# A minibinder against a Hydrocarboniphaga PilZ domain protein

The target, a PilZ domain-containing protein from Hydrocarboniphaga: MSADAQRRAAFRVPVPDPNWIAATLLGDDGQAAGAIVLDLSRIGLSARLSGEIELPRGTRLRCRLVLEDAPIETEVTVRHCGNTSDSTRLGMEFTALSPLHDSAISRAVFRLQRYLLRRKRGRPGLLR

The starting binder, 63 residues long: DEEFEAFLRIFREFELDAREFLRELREGDIDDDDAEDIRRILRTFRRPKRFYRKVVREYLRQQ

Folding the sequences together gives this model.
């Protein structure tokens, strides 16, 4: 594990509630799979799918992200695929973003970053 | 033009988010751990702002 890989992991922002961001992945065959978004950054996302699915590094998929305001469709490239017996975790990068999509994703990341900072600073203790 | 209008709308909302965040910073305490997070958050806004400036400049040049 290189230092660069550790720095990349530190830049991804966890999605604290799976309902905040919805993702659907579309393969070349047109099959769609819903995914739980685990984290998001300006350059990519991690997500969890049901079942054991093996996708080689470099696989390109269409990704429909439902952000707070509107859905966007963009292309992602698989960078990591790890399986358990009943789920698959994918690490993906956005292949190329238009200025519109880059701005929408960046705003979502900004709002997540801001939320997490507010919780850190403003929530000394919640439940007792 | 539809994409252009959507881009302007998203950036306006994003700019409001950034102004609100800056207001919060002026009113709160900041330590070393927060400083890195704050820089990261502000950097997230910087690139879309550059896109906005470029797009608006090009639009005005064509007027």
């Amino acid at each position: 594990m290189s230092a660069d890989a550790q720095r990349r992991a530190a830049f991804r922002v966890p999605v604290p509630d799976p309902n905040w961001i919805a993702a659907t992945l579309l393969g070349d065959d047109g099959q769609a799979a819903g995914a739980i978004v685990l984290d998001l950054s300006r350059i990519g996302l991690s997500a969890r799918l049901s079942g054991e699915i093996e996708l080689p590094r470099g696989t390109r998929l269409r990704c429909r992200l439902v952000l707070e305001d509107a859905p966007i469709e963009t292309e992602v490239t698989v960078r990591h695929c790890g399986n358990t017996s009943d789920s698959t975790r994918l690490g993906m990068e956005f292949t190329a973003l238009s200025p519109l999509h880059d701005s929408a994703i960046s705003r979502a990341v900004f709002r997540l970053q801001r939320y997490l900072l507010r919780r850190k600073r403003g929530r000394p203790g919640l439940l007792r | 033009d539809e994409e252009f209008e959507a881009f302007l709308r998203i950036f306006r909302e994003f700019e409001l988010d950034a102004r609100e965040f800056l207001r919060e910073l002026r009113e709160g305490d900041i330590d070393d751990d927060d400083a890195e997070d704050i820089r990261r958050i502000l950097r997230t806004f910087r690139r879309p702002k550059r896109f906005y400036r470029k797009v608006v400049r090009e639009y005005l040049r064509q007027q």

The site on the target is mostly helical and runs from Pro99 to Arg121, with loop residues such as Phe11 and Arg42 alongside. It mixes nonpolar side chains (Leu100, Phe110, Leu117) with basic ones (Arg107, Arg111, Arg114, Arg118, Lys120, Arg121). The binder meets it with two helices and their connecting loop.

All structures here are predicted, and each effect comes from comparing modelled interfaces, with nothing measured. Every mutant is made in the binder and compared with the running best, which is initially the starting design.

## Along the two helices

With Arg47 to Asp, predicted binding comes out far weaker than for the running best. Arg47, in helix 2, lies near the target's Arg42, so reversing its charge might be expected to relieve a repulsion. The mutant cannot be placed reliably on the target, however, and the contacts leave the drop unexplained.

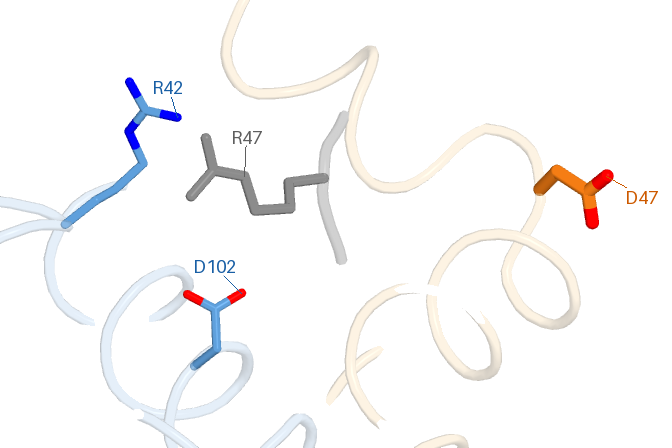
Arg47 to Asp, overlaid on the earlier pose near the target's Arg42 and Asp102, with the old side chain gray, the new one orange and target residues blue. Only one of the repeated predictions is pictured each time, with dashes for its possible hydrogen bonds; only those that persist from model to model count as bonds in the text.

The mutant combining Glu3 to Asp, Glu13 to Gly and Asp17 to Lys is modelled to bind much less tightly, with no dependable placement. In helix 1, Glu3 rests on the target's Leu100, Glu13 grazes its Arg107, and Asp17 forms salt bridges with its Arg107 and Arg111. Lysine would face like charges and glycine could loosen the helix, but their effects cannot be separated.

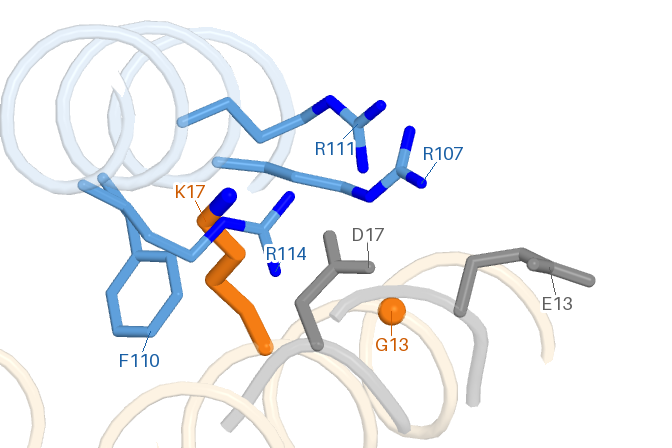
Asp17 to Lys and Glu13 to Gly, overlaid on the earlier pose beside the target's Arg107, Phe110, Arg111 and Arg114.

Together, Phe7 to Trp, Thr44 to Val and Arg47 to Met leave a far weaker predicted binder, whose position is again uncertain. Phe7 lies against the target's Pro99, Leu100 and Ser103, where tryptophan may be too bulky. Valine lacks the hydroxyl with which Thr44 hydrogen-bonds to the target's Gln113, and methionine removes the charge near its Arg42. Any of these could contribute.

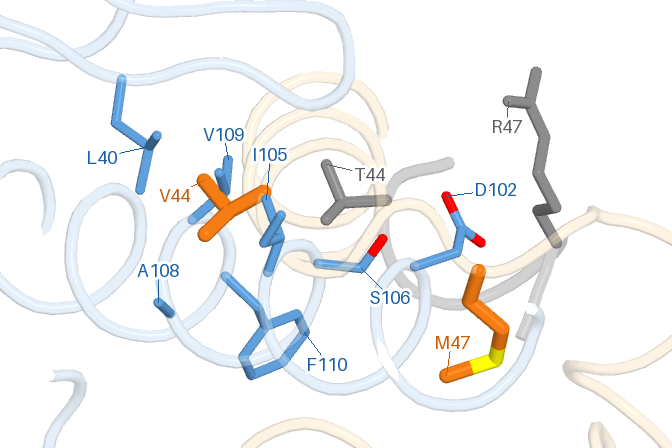
Thr44 to Val and Arg47 to Met, overlaid on the earlier pose near the target's Asp102, Ser106, Val109 and Phe110.

Under Leu25 to Asn, computed affinity falls steeply and no trustworthy pose emerges. Leu25, in helix 1, has no consistent contact with the target. It may instead support the binder's own fold, a job for which small, polar asparagine is poorly suited.

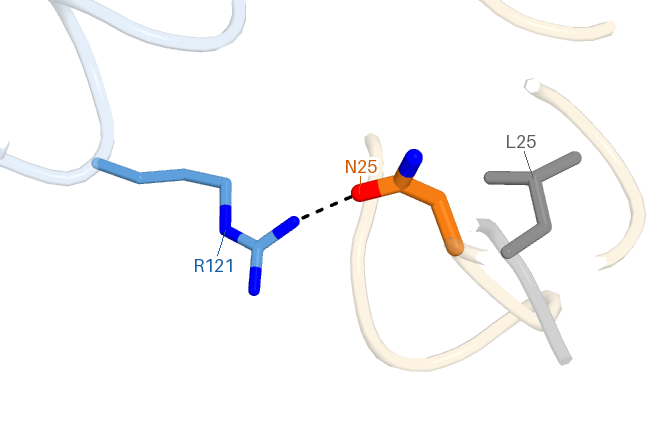
Leu25 to Asn, with the target's Arg121.

Against the running best, the combination of Glu13 to Phe, Glu20 to Lys and Arg40 to Leu likely loses heavily on predicted binding. Glu20 pairs with the target's Arg114 and Arg118, so lysine would turn attraction into repulsion. That is only one candidate, since the side chains beside the target's Arg107 and Phe11 also change and the mutant has no reliable pose. The starting design remains the running best.

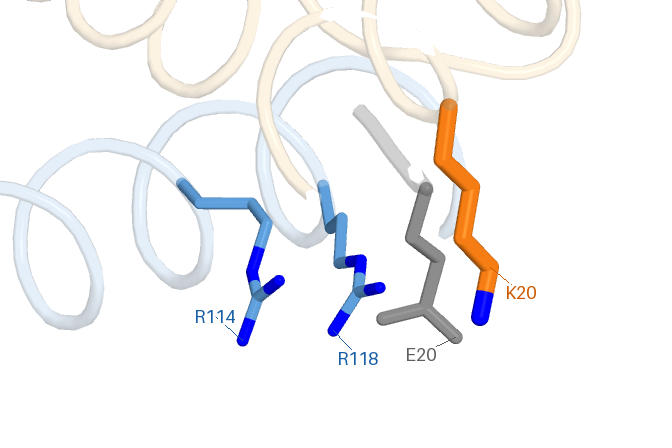
Glu20 to Lys, overlaid on the earlier pose beside the target's Arg114 and Arg118.

## Around the target's Phe110 and Arg114

With Glu20 to Asp alone, predicted binding comes out about equal to the running best. The shorter acid gives up the salt bridges to the target's Arg114 and Arg118 and only brushes Arg114. Elsewhere, the binder's Asp31 pairs with the target's Arg121, which may compensate. The replacement is not kept.

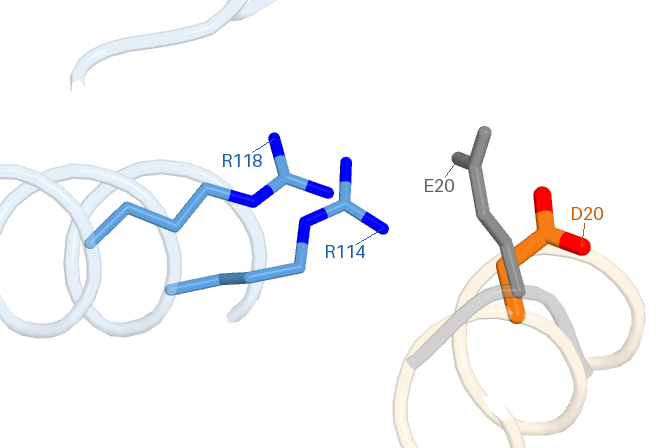
Glu20 to Asp, with the target's Arg114 and Arg118.

The Phe21 to Leu mutant is predicted to bind more tightly and becomes the running best. Phe21, in helix 1, lies against the target's Phe110, Arg114 and Leu117, whereas leucine contacts only Phe110 and Arg114. The binder's Asp37 now reaches the target's Leu117 and its Pro48 reaches the target's Ser106, while some other contacts lapse. The smaller nonpolar side chain may let helix 2 settle better against the site.

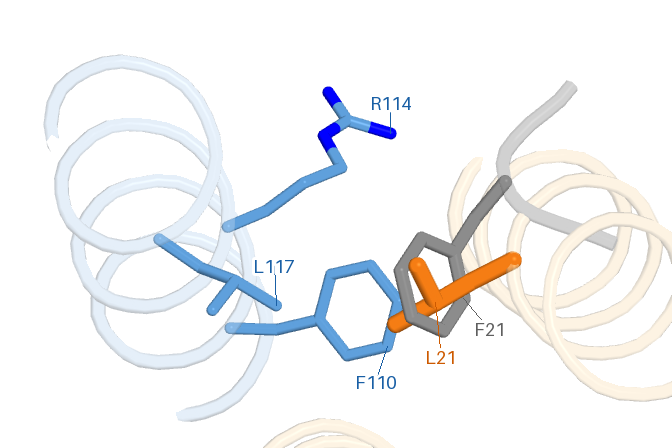
Phe21 to Leu, with the target's Phe110, Arg114 and Leu117.

Leu42 to Gln leaves a much weaker binder in the prediction. Leu42, in helix 2, only skims the target's Phe110, and glutamine makes no lasting contact. The binder's Thr44 gains packing, but its Ile41 loses the target's Leu117 and its Asp17 loses a salt bridge to the target's Arg114. Like Leu25, this leucine may matter mainly for holding the helices in position.

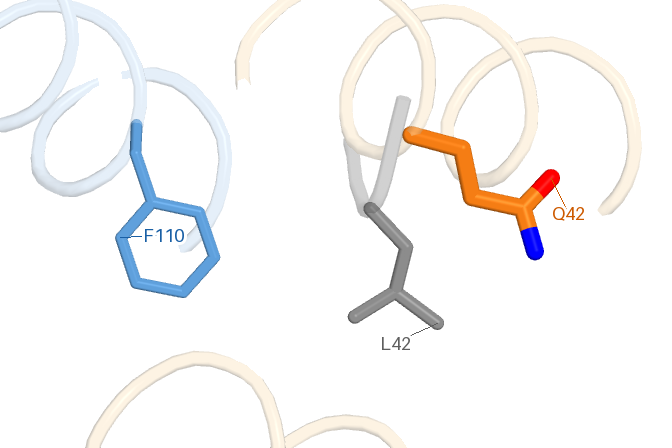
Leu42 to Gln, with the target's Phe110.

Under Asp17 to Glu, modelled affinity hardly moves, and Asp17 stays. Glutamate retains the salt bridges to the target's Arg107 and Arg111, though it gives up the one to Arg114 and the contact with Phe110. Either length of acid appears able to serve this basic patch.

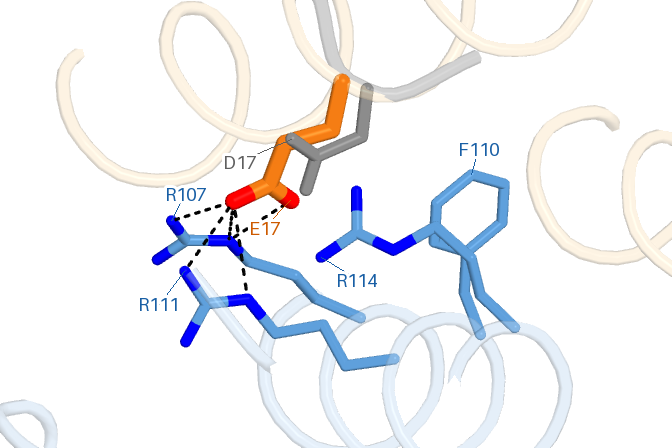
Asp17 to Glu, with the target's Arg107, Phe110, Arg111 and Arg114.

Against the running best, Ile41 to Ala likely loses by a wide margin on computed binding. Ile41, in helix 2, spans the target's Phe110, Gln113 and Leu117. Alanine still meets Phe110 and Gln113 but misses Leu117, and the binder's Ile10 comes away from the target's Leu100. A lone methyl group may fill too little of this space, though the contacts do not establish the cause.

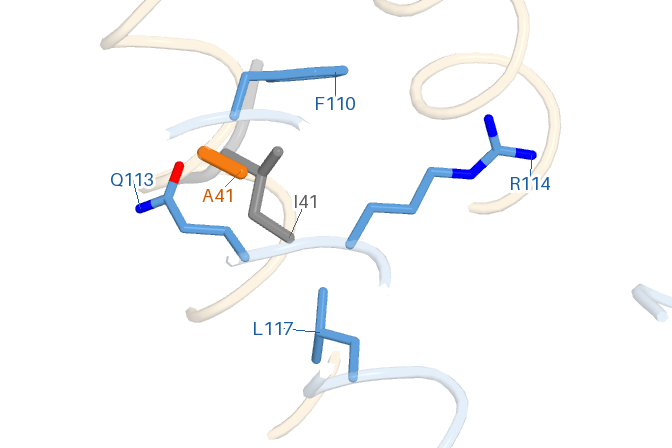
Ile41 to Ala, with the target's Phe110, Gln113, Arg114 and Leu117.

## The two ends of the site

With Phe7 to Ile, predicted binding comes out far weaker. Isoleucine touches the target's Pro99 and Leu100 just as phenylalanine does, but the binder's Arg47 and Pro48 lose their contacts with the target. The flat ring may seat this end of the binder in a way that a branched side chain cannot.

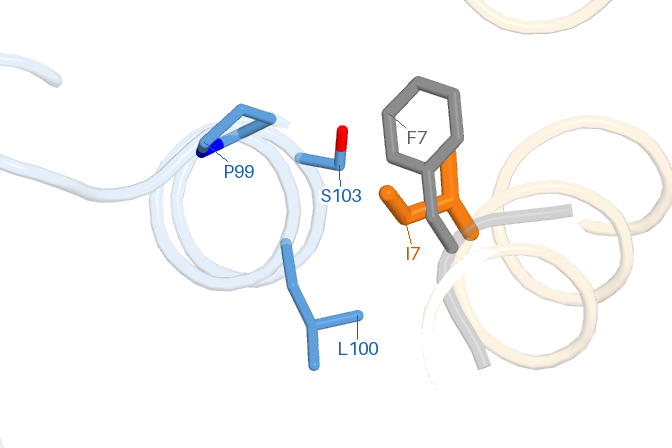
Phe7 to Ile, with the target's Pro99, Leu100 and Ser103.

The complex with the Ile30 to Tyr mutant is computed to be tighter, and tyrosine is carried forward alongside Leu21. Ile30, in the connecting loop, only just reaches the target's Arg121. Tyrosine lies against that arginine and hydrogen-bonds to the target's Arg123. An aromatic ring with a polar tip suits arginine-rich surfaces, which plausibly outweighs the packing lost at the binder's Asp37 and Pro48.

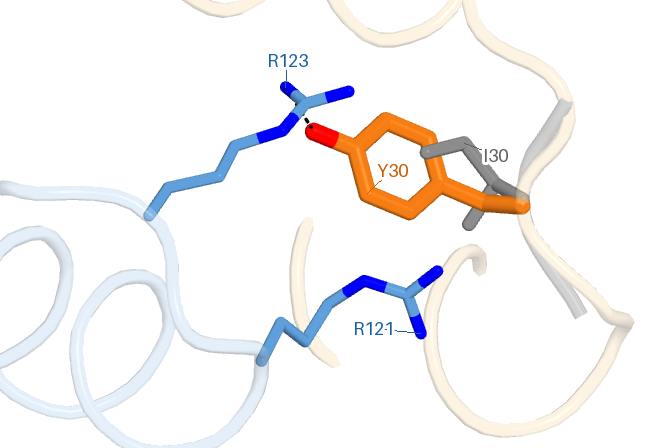
Ile30 to Tyr, with the target's Arg121 and Arg123.

Arg43 to Gln leaves a weaker predicted binder. Neither side chain at this helix 2 position holds a contact with the target. The binder's Tyr30 trades its hydrogen bond to the target's Arg123 for one to Arg118, and Leu21 slips off the target's Arg114. Any effect seems indirect, and these shifts do not clearly explain it.

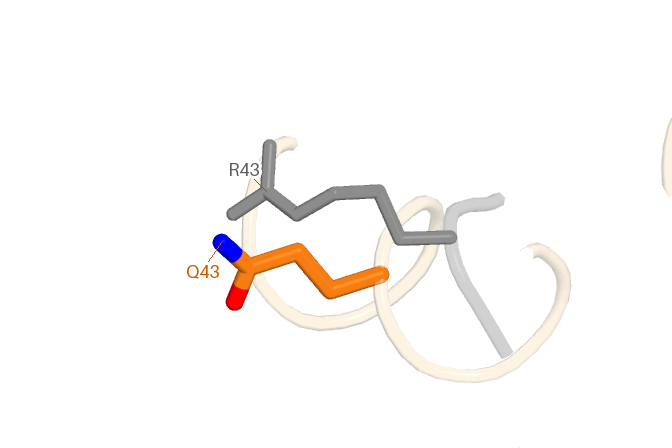
Arg43 to Gln, with no target residue close enough to be drawn.

Under Phe7 to Gln, Asp17 to Gly and Phe51 to Leu together, expected affinity drops sharply. Gln7 hydrogen-bonds to the target's Ser103 and Pro99 backbone, but lacks the ring. Gly17 forfeits the salt bridges to the target's Arg107 and Arg111, and Leu51 loses the hold Phe51 has on the target's Pro99 and Asp102. The new hydrogen bonds apparently cannot offset these losses, whose individual costs are unknown.

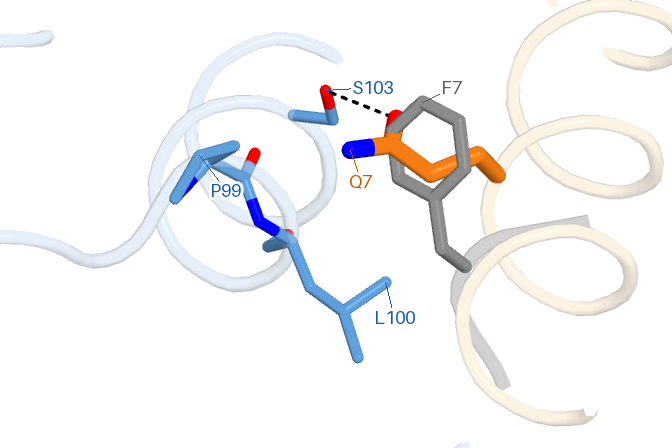
Phe7 to Gln, with the target's Pro99, Leu100 and Ser103.

## The central face and its flanks

Against the running best, Glu20 to Asp with Arg47 to Asp and Pro48 to Ala likely wins on predicted binding, and all three are kept. Asp20 forms a salt bridge with the target's Arg114, which Glu20 only grazes in the preceding design. Asp47 removes the like charge near the target's Arg42 but also a salt bridge to its Asp102. Ala48 trades contact with the target's Ser103 for a light touch on Ser106, and may make helix 2 more regular.

On the starting design, Asp20 alone is neutral and Asp47 alone is strongly unfavorable. Their effects therefore seem to depend on the surrounding sequence, and no single replacement can be credited here.

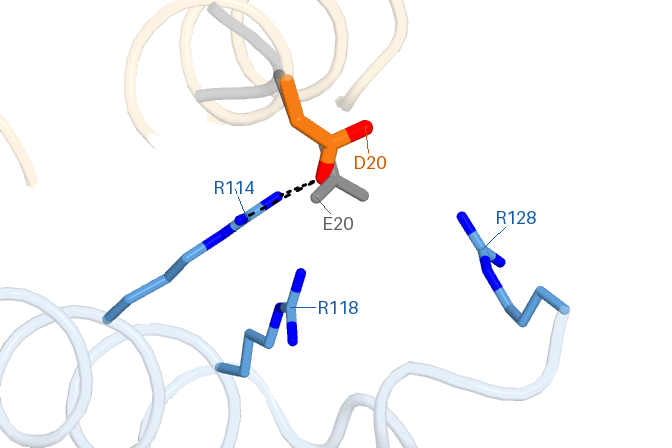
Glu20 to Asp, with the target's Arg114, Arg118 and Arg128.

With Asp20 to Tyr, modelled binding comes out weaker. Tyrosine rests against the target's Arg128 and gives up the salt bridge to Arg114, with which the binder's Leu21 and Glu24 also lose contact. An acid appears to suit this position better than a bulky neutral ring.

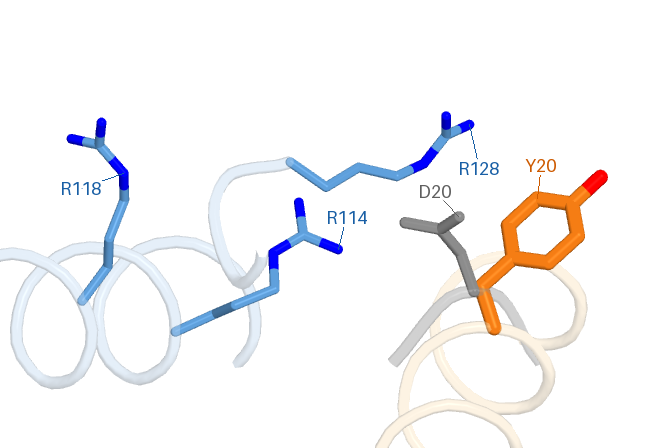
Asp20 to Tyr, with the target's Arg114, Arg118 and Arg128.

The Ile41 to Pro mutant is predicted to bind about as tightly as the running best, and is not adopted. Like alanine, proline keeps the target's Phe110 and Gln113 and loses Leu117, so that loss alone cannot explain the alanine result. Its ring may fill more space, or the intervening replacements may make the position more forgiving. Proline usually strains a helix, so this tie deserves caution.

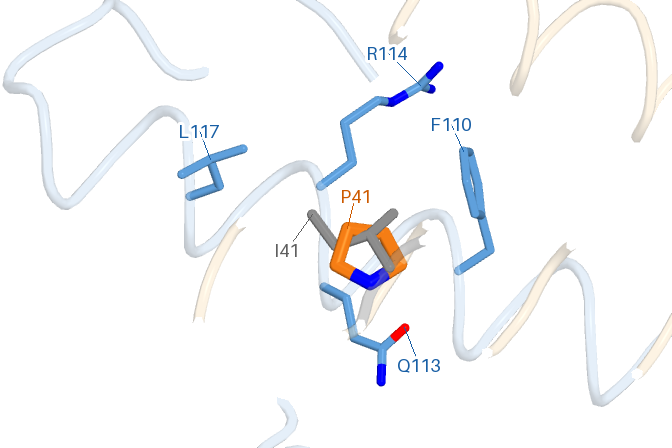
Ile41 to Pro, with the target's Phe110, Gln113, Arg114 and Leu117.

Ala18 to Phe leaves an about equally good binder by prediction, so Ala18 stays. In helix 1, the new ring makes full contact with the target's Phe110, which alanine merely skirts, and the binder's Asp29 gains a salt bridge to the target's Arg121. Phe110 is already well surrounded, and further cover may add little.

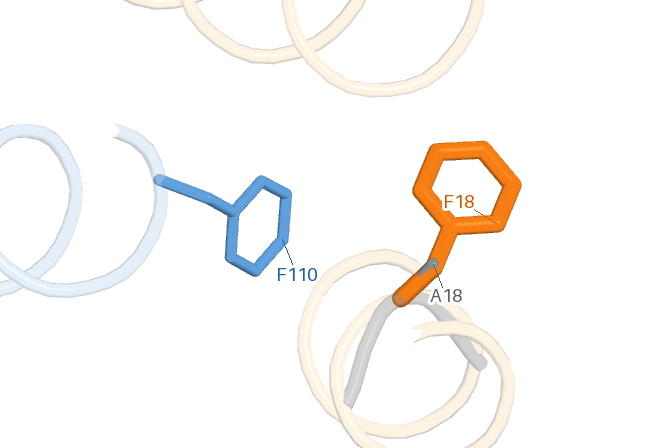
Ala18 to Phe, with the target's Phe110.

## What the target asks of a binder

The best design overall carries Glu20 to Asp, Phe21 to Leu, Ile30 to Tyr, Arg47 to Asp and Pro48 to Ala. It is predicted to bind far better than the start, with a confidently modelled interface.

Its sequence is: DEEFEAFLRIFREFELDARDLLRELREGDYDDDDAEDIRRILRTFRDAKRFYRKVVREYLRQQ

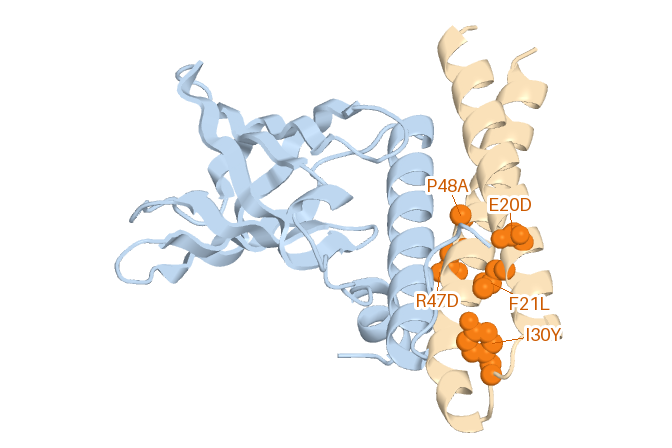
The whole final complex, with the target pale blue, the binder pale orange and side chains that differ from the start as orange spheres.

The predictions favor nonpolar cover for the target's Phe110 and Leu117, supplied by the binder's Phe14, Leu21, Ile38, Ile41 and Phe45, with leucine preferred to phenylalanine at 21. Nearby, the binder's Thr44 hydrogen-bonds to the target's Gln113. At the ends of the site, they favor the binder's Phe7 against the target's Pro99 and Leu100, and its Tyr30 against the target's Arg121.

Acids line the basic surface in the favored design. The binder's Asp17, for which glutamate also serves, faces the target's Arg107 and Arg111. Its Asp20 and Glu24 meet the target's Arg114, and its Asp34 and Asp37 meet the target's Lys120.

Within the binder, the predictions argue against isoleucine at 7, tyrosine at 20, alanine at 41 and polar replacements of Leu25 or Leu42. They also favor keeping Arg43, despite its lack of target contact. Lysine at 17 or 20 looks risky, though it appears only in combined mutants, and Asp47 is supported only together with the replacements that accompany it.